# Side-chain recognition between a minibinder and an AraC-type domain

The target was an AraC-type arabinose-binding/dimerisation domain-containing protein from Myxococcales, possibly a single domain of it: MTMEIAVLHRAACATVVDYRCRARPGDPAVEERHRDLSLSYVRRGSFGYRSRGAAHELVAGATLVGHAGEAYRCTHDHHGGGDECLSFQFSADALEALGAAPRPWPA

The starting design was a 93-residue minibinder: DKKGRRIEVTWSRSGDDDDGGNIETVTVRYYKGETAVIITMIVNRKTDVVTVTVERQPSPGKPPILLVKFIVDKPDKNGKSSIKVTSNLPLNQ

Folding the sequences together gives this model.
């Protein structure tokens, strides 16, 4: 089981990551918790996604919003050559700073 | 939340119809009092180009102000993604 992570951009306002998972069938499900608000797009492949008791099969073309602190579980019960997901992540600190930026624009 | 922060998510699929192609738009609004941080991800499933904009709306009667824009192109033949970032923020390079 490997997850390849390519960080395309890392700044105080956002982190942009390309996740590439090469999970094999039968690999154990991974339970995680979203740390940051994330907006994600599944570029290819598929994986099972469970959150708040609801189960979904995310396939290429699917979009996903992950809320900070929300538990989720990913499963890889089928073979499609893995999956690839592009994710834009915004921390709570980033969201607060973006809303409070003092200089840019007059009211 | 305890400080009046609220997150609102809106989904739109303008590309489901004949003319727009496969465009999916996801908008997340993070409210902080009257101010909103608006994050919009636009996916063109035809080109596999993903555009994310981050805007601040100072108050409901004001136009949103673009803070940063990300454009991620379809991965190249080697699987490499490229990203373009345009920012009005000193927090980005």
């Amino acid at each position: 089981m490997t997850m390849e992570i390519a960080v395309l951009h890392r700044a105080a306002c956002a982190t942009v990551v390309d996740y590439r998972c090469r999970a094999r069938p039968g690999d154990p499900a991974v339970e995680e918790r979203h740390r940051d608000l994330s907006l994600s797009y599944v570029r290819r492949g598929s994986f099972g996604y469970r959150s708040r008791g609801a189960a979904h099969e995310l396939v290429a073309g699917a979009t996903l919003v992950g809320h900070a602190g929300e538990a989720y579980r990913c499963t890889h019960d089928h073979h499609g050559g893995g999956d690839e997901c592009l994710s834009f992540q915004f921390s709570a600190d980033a969201l607060e700073a973006l809303g409070a930026a003092p200089r840019p624009w007059p009211a | 939340d305890k400080k009046g922060r609220r997150i609102e998510v809106t989904w739109s699929r303008s590309g489901d119809d004949d003319d727009g192609g496969n465009i999916e738009t996801v908008t997340v609004r993070y409210y902080k009092g009257e101010t909103a941080v608006i994050i919009t991800m636009i996916v063109n499933r035809k080109t596999d180009v993903v555009t994310v904009t981050v805007e601040r709306q100072p108050s409901p009667g004001k136009p949103p102000i673009l803070l940063v824009k990300f454009i991620v192109d379809k991965p190249d033949k080697n699987g490499k993604s490229s990203i373009k970032v345009t920012s009005n923020l000193p927090l980005n390079q």

The site lay across the target's β-strands and a neighboring helix. Binder Val28, Ile39, Met41, Val50, Val52, Val54 and Phe70 covered a hydrophobic surface that included target Leu39, Phe88, Phe90 and Leu98. Around it, target Arg43, Thr63 and Glu96 offered polar partners.

Nothing was measured in a laboratory: the structures were predicted, and each effect was judged from the computed interface. Each variant was made from, and compared with, the current lead, meaning the best design up to that point.

## The helix and the Phe88 patch

The first variant, Y30H, V43I, N88R and L89M, left predicted binding unchanged. On binder strand 2, His30 still touched target Leu95 but lacked tyrosine's hydrogen bond to Glu96, perhaps through shorter reach. Binder Ile43 met target Tyr41 as valine had, and neither new loop residue held a steady contact.

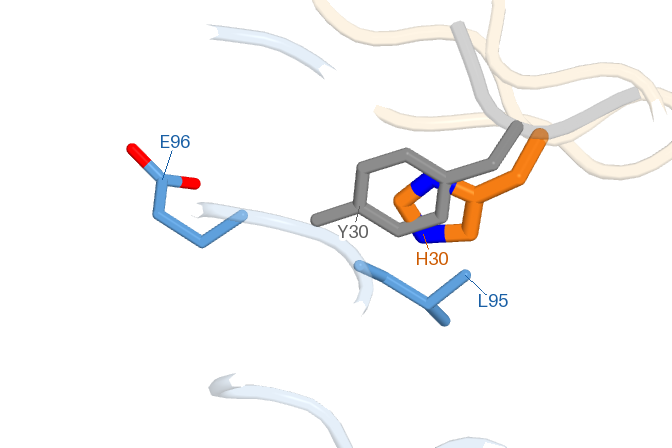
Y30H beside target Leu95 and Glu96, with the old side chain gray, the new one orange and target residues blue. Dashes in these pictures mark polar contacts in a single prediction; the text goes by what most predictions agree on, which may be fewer bonds.

T27I with F70Y ranked about the same as the start. On binder strand 5, Tyr70 kept the ring's contacts with target His9, Ala14 and Phe88 but left Val16. Binder position 27 stayed outside the interface.

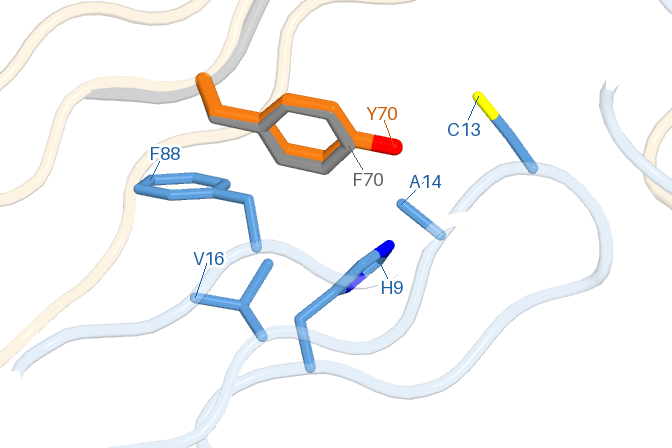
F70Y among target His9, Ala14, Val16 and Phe88.

Pairing K62E with F70H also made no appreciable difference to the ranking. The binder's smaller, more polar His70 retained only target Phe88, suggesting that full coverage of this patch was dispensable. Binder loop position 62 had no steady partner with either charge.

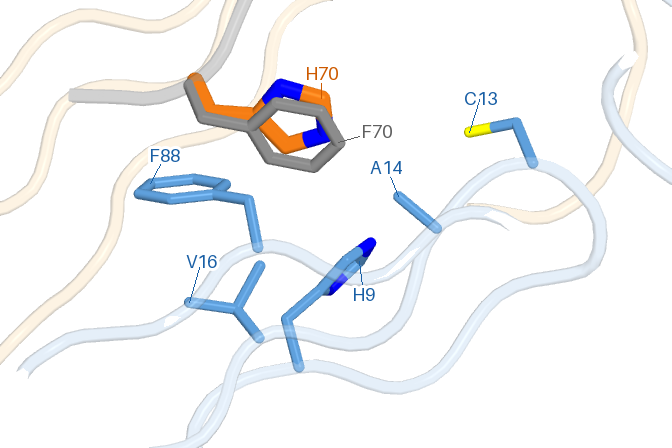
F70H with target His9, Ala14, Val16 and Phe88.

Predicted affinity held level with R56Y, I65L and V85R. On binder strand 4, Tyr56 gave up arginine's hydrogen bond to the target Leu98 backbone and lay against Gly99, Ala100 and Pro102. Binder Arg85 made the opposite trade, from packing to hydrogen bonding at target His9, while binder Leu65 remained clear of the target.

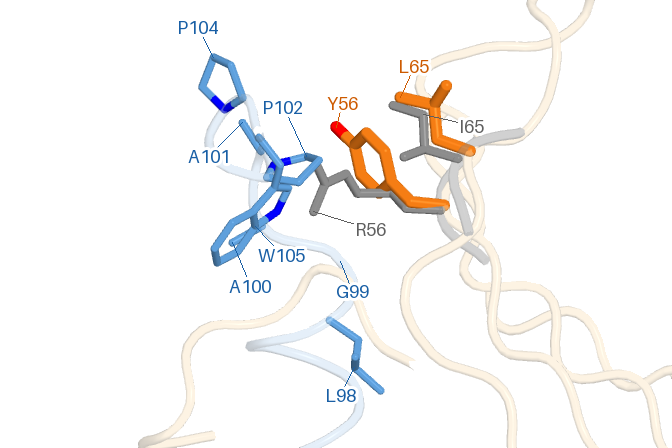
R56Y and I65L, with the target segment from Leu98 to Pro102.

The calculation was indifferent to L66E, F70Y, D73A and K74A. Binder Ala73 preserved the hydrogen bond to target Arg43, which came from the backbone and needed no aspartate. Binder Tyr70 behaved as before, and positions 66 and 74 had little or no contact to lose.

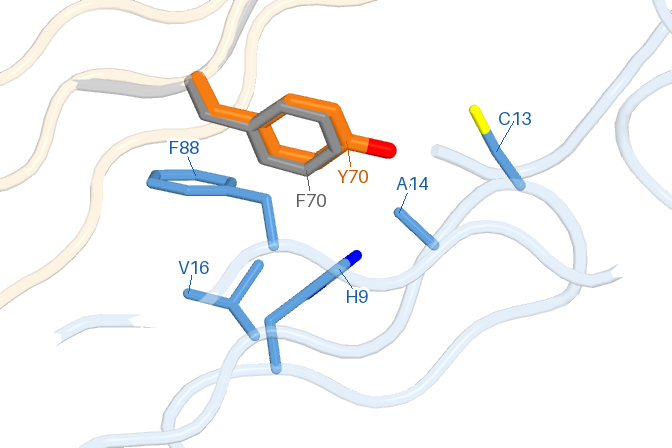
F70Y near target His9, Ala14, Val16 and Phe88.

## The hydrophobic center and its polar edges

The variant carrying V43F, V52W and G79Q ranked worse. Binder Trp52 reached target Leu39 as well as Phe88, binder Phe43 stayed on target Tyr41, and binder Gln79 added a contact with target Arg44. Elsewhere, binder Trp11, Glu24 and Met41 lost packing. The larger rings may have disturbed a fit suited to valines, although no swap was tested alone.

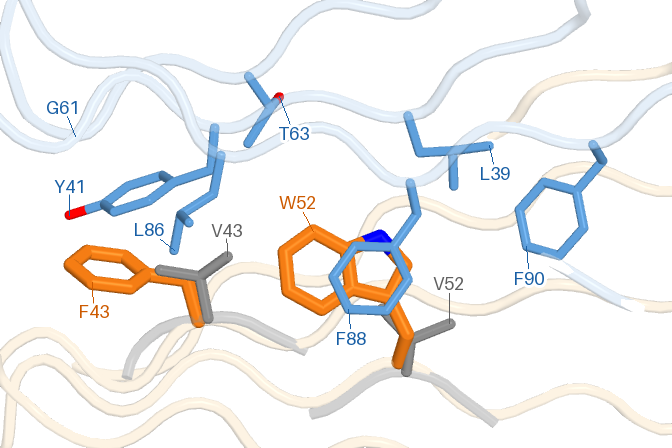
V52W and V43F with target Leu39, Tyr41, Phe88 and Phe90.

K32I and K62S were neutral in the prediction. At the binder's strand 2, Ile32 rested against target Glu96 without lysine's salt bridge. Exposed ion pairs compete with water, which may explain why this one seemed expendable. Binder Ser62 found no partner, and the starting design remained the current lead.

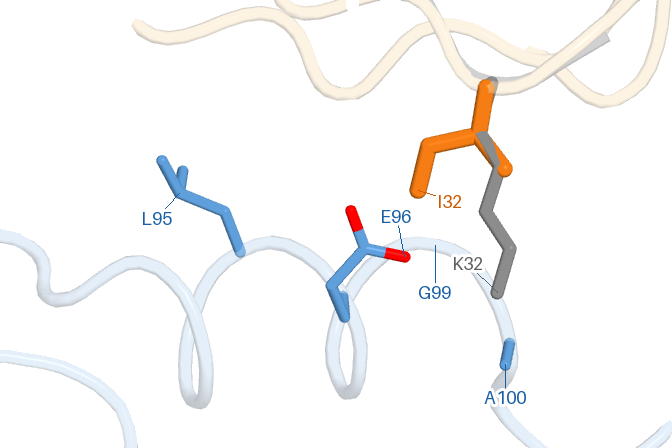
K32I beside target Leu95, Glu96 and Gly99.

With W11R, E24V, K32I and F70Y, predicted affinity increased, and this variant became the current lead. Binder Trp11 had leaned on target Val65, and binder Glu24 had hydrogen-bonded to target Thr63; their replacements only grazed that edge. Since K32I and F70Y had appeared in neutral variants, the swaps at 11 and 24, or the combination, may have mattered. The contacts did not explain the gain.

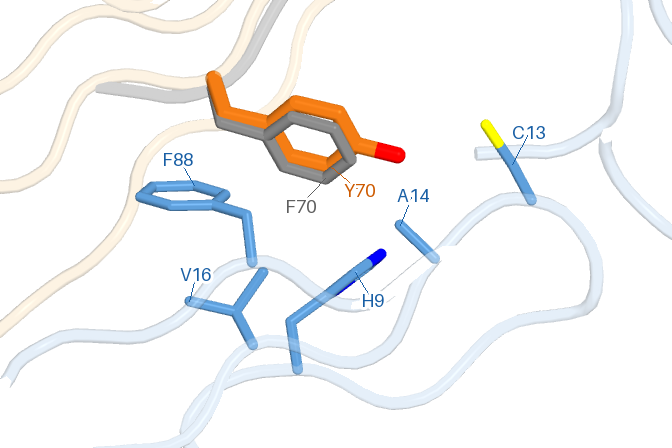
F70Y facing target His9, Ala14, Val16 and Phe88.

Adding V9G, R11K and P90R produced no clear change in rank. On binder strand 1, Gly9 lost valine's contact with target Val65, while binder Lys11 hydrogen-bonded to target Thr63, possibly in compensation. Binder Arg90 made no lasting contact, and the swaps were not kept.

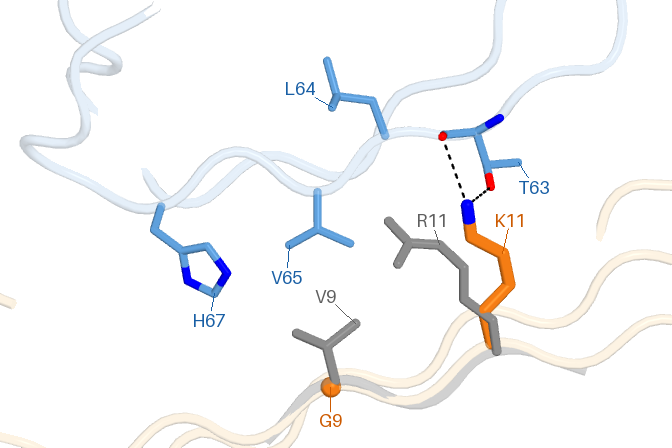
R11K and V9G near target Thr63, Val65 and His67.

## The periphery and the loop beside Arg20

K2E with S87H matched the current lead in predicted binding and was set aside. Binder Lys2 had only brushed target Ala68 and Gly69, so glutamate forfeited little. On binder strand 6, His87 reached target Ala107 with no evident benefit.

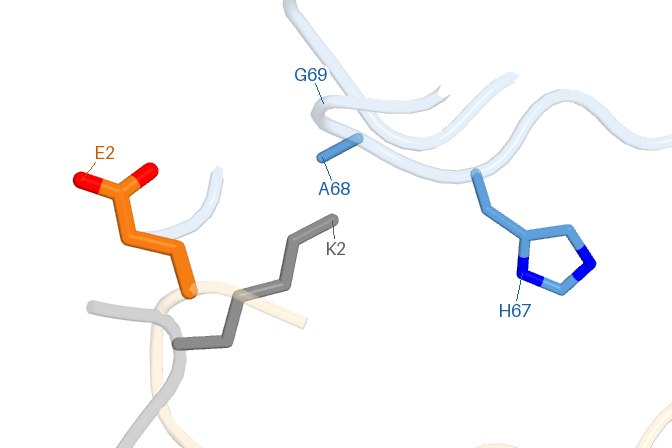
K2E with target His67, Ala68 and Gly69.

T10S, T27I and T86I were favored by the calculation and carried forward. None of these binder strand positions touched the target steadily, before or after. Binder Leu89, however, now settled against target Cys13 and Leu98, and binder Asp48 exchanged a backbone hydrogen bond for packing at target Arg43. Isoleucine suits β-strands, so an indirect effect on the sheet was plausible, though T27I had earlier been part of a neutral variant.

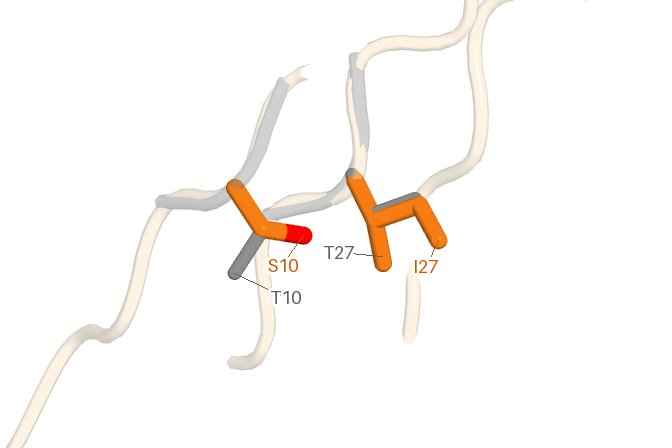
T10S and T27I, with no target residue near enough to draw.

Predicted binding improved with G79D and L91I, and both entered the current lead. Binder Gly79 had made a backbone hydrogen bond to target Arg20, whereas neither new residue engaged the target. Binder Pro75 took over that bond and gained contacts with target Leu8 and Asp18, while binder Asp48 lost its salt bridge to target Arg43. Replacing flexible glycine may have reshaped the loop, but its share could not be separated from that of L91I.

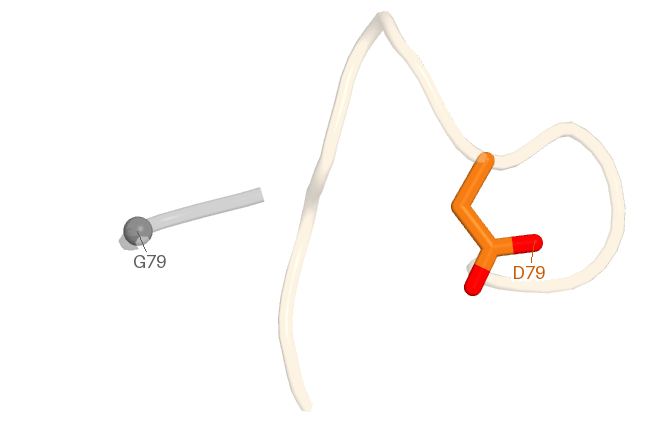
G79D, with the old binder overlaid on the new pose and no target residue near enough to draw.

## The helix rim and the Arg43 flank

R11N, Y30I and V85H reduced predicted binding. Binder Ile30 touched target Leu37 and Leu95 but lost both the packing and the hydrogen bond that tyrosine made with Glu96. Binder Asn11 kept the hydrogen bond that Arg11 by then made to target Thr63, and binder His85 stayed on target His9. The Y30H variant had lost the Glu96 bond without penalty, so that loss alone was an uncertain explanation; binder Asp73 also released target Arg43.

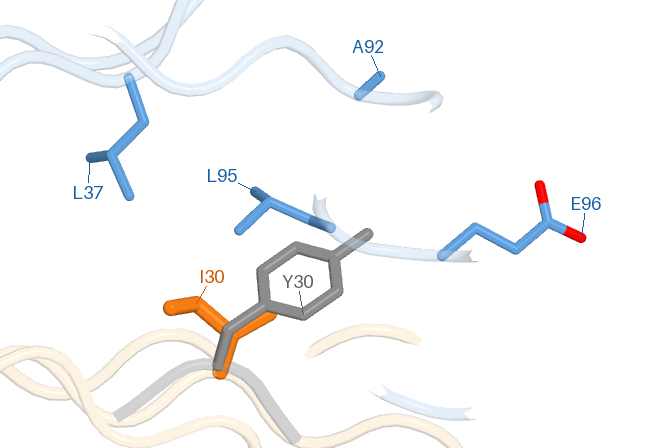
Y30I among target Leu37, Leu95 and Glu96.

The combination of I32H, R56Y, D76Y and Q93E was disfavored by the calculation. Binder Tyr56 lay on target Gly99 and Pro102 without arginine's hydrogen bonds to the Leu98 and Ala100 backbone. Binder His32 shifted from target Glu96 to Gly99, and the two loop swaps had marginal contact at most. R56Y had been tolerated before, so the accompanying withdrawal of binder Val54 and Leu67 from target Leu98 may have mattered more.

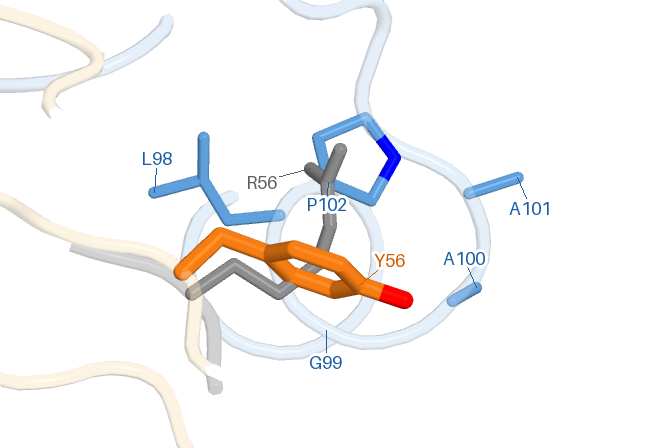
R56Y beside target Leu98, Gly99, Ala100 and Pro102.

Predicted affinity decreased with R11Y, D48H and P75K. Binder Lys75 lost all of proline's contacts, with target Leu8, Asp18, Arg20 and Arg43, suggesting that the rigid ring had helped position the loop. Binder Tyr11 also lost the hydrogen bond to target Thr63, whereas binder His48 preserved one to target Tyr41.

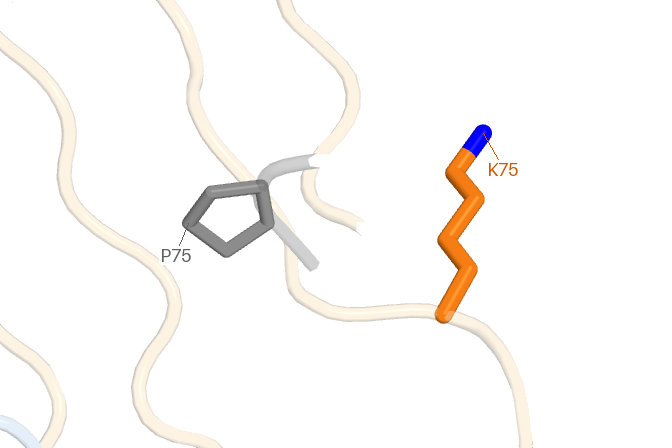
P75K, with the old binder overlaid on the new pose and no target residue within drawing range.

## The surface around Leu39, Phe90 and Leu98

V28L, V37I and Y70I ranked worse than the current lead. Binder Val28 had spanned target Leu37, Leu39 and Val65, but leucine reached only Leu37. Binder Ile70 traded target His9, Ala14 and Phe88 for Val16, while binder Ile37 added target Gly99. All three replacements were hydrophobic, which pointed to shape as the likely difficulty.

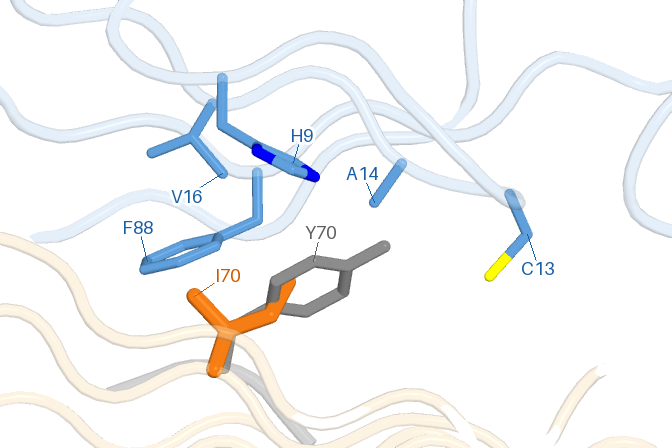
Y70I with target His9, Ala14, Val16 and Phe88.

For M41Y, V54L and Y70L, predicted binding was reduced. The binder's new Tyr41 hydrogen-bonded to the backbone of target Ser40 and Tyr41, yet binder Val26 and Val28 lost packing, possibly through crowding. Binder Leu54 exchanged target Leu98 for Cys13. Binder Leu70 kept only target Phe88, as the tolerated histidine had, so its reduced coverage was unlikely to be the whole cause.

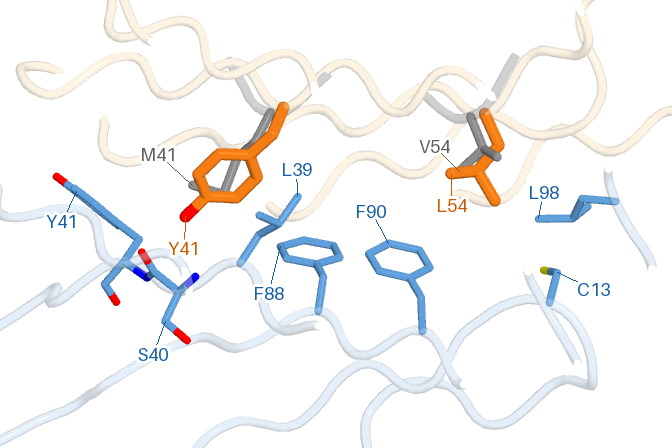
M41Y and V54L with target Leu39, Ser40, Tyr41, Phe90 and Leu98.

V54L, L67P and L89M lowered predicted affinity. All three binder positions had touched target Leu98, and none did afterward. Uncovering this hydrophobic side chain was a plausible cause, and proline, lacking a backbone NH, may also have disturbed binder strand 5.

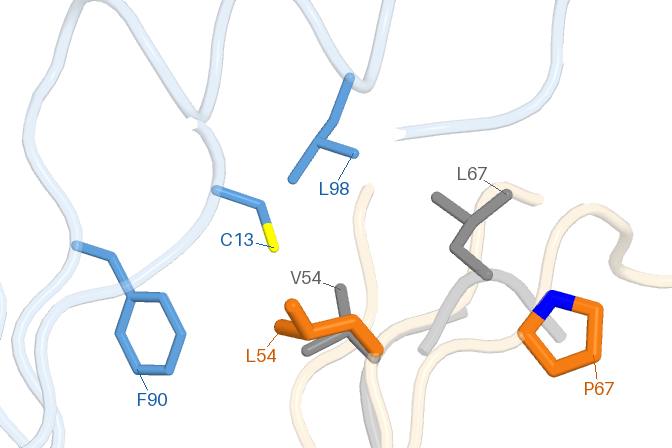
V54L and L67P near target Cys13, Phe90 and Leu98.

## The whole interface

The best design carried T10S, W11R, E24V, T27I, K32I, F70Y, G79D, T86I and L91I. It ranked far better than the start, and its interface was predicted with confidence.

Its sequence was: DKKGRRIEVSRSRSGDDDDGGNIVTVIVRYYIGETAVIITMIVNRKTDVVTVTVERQPSPGKPPILLVKYIVDKPDKNDKSSIKVISNLPINQ

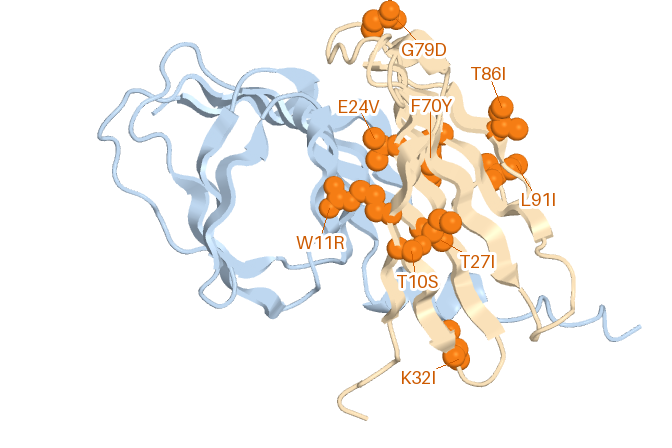
The final complex, with the target pale blue, the binder pale orange and side chains that differ from the start as orange spheres.

The predictions favored a sheet of aliphatic side chains over target Leu39, Phe88, Phe90 and Leu98. Binder Val28, Val37, Ile39, Met41, Val50, Val52, Val54, Leu67 and Val72 supplied it, helped by loop Leu89. Binder position 70 accepted the rings of phenylalanine, tyrosine and histidine, while aliphatic residues there appeared only in disfavored variants.

At the rim, the favored design placed hydrogen-bonding side chains at binder Arg11, Tyr30, Asp48 and Arg56, facing target Thr63, Glu96, Tyr41 and the Leu98 backbone, respectively. Binder Pro75 seated its loop beside target Arg20, and the salt bridges from binder positions 32 and 48 appeared dispensable.

Because swaps came in groups, these preferences remained inferences. Within that limit, the calculations argued against enlarging the central side chains, putting proline in strand 5, replacing binder Pro75 or uncovering target Leu98. They favored leaving the aliphatic center intact and varying the edges and loops around it.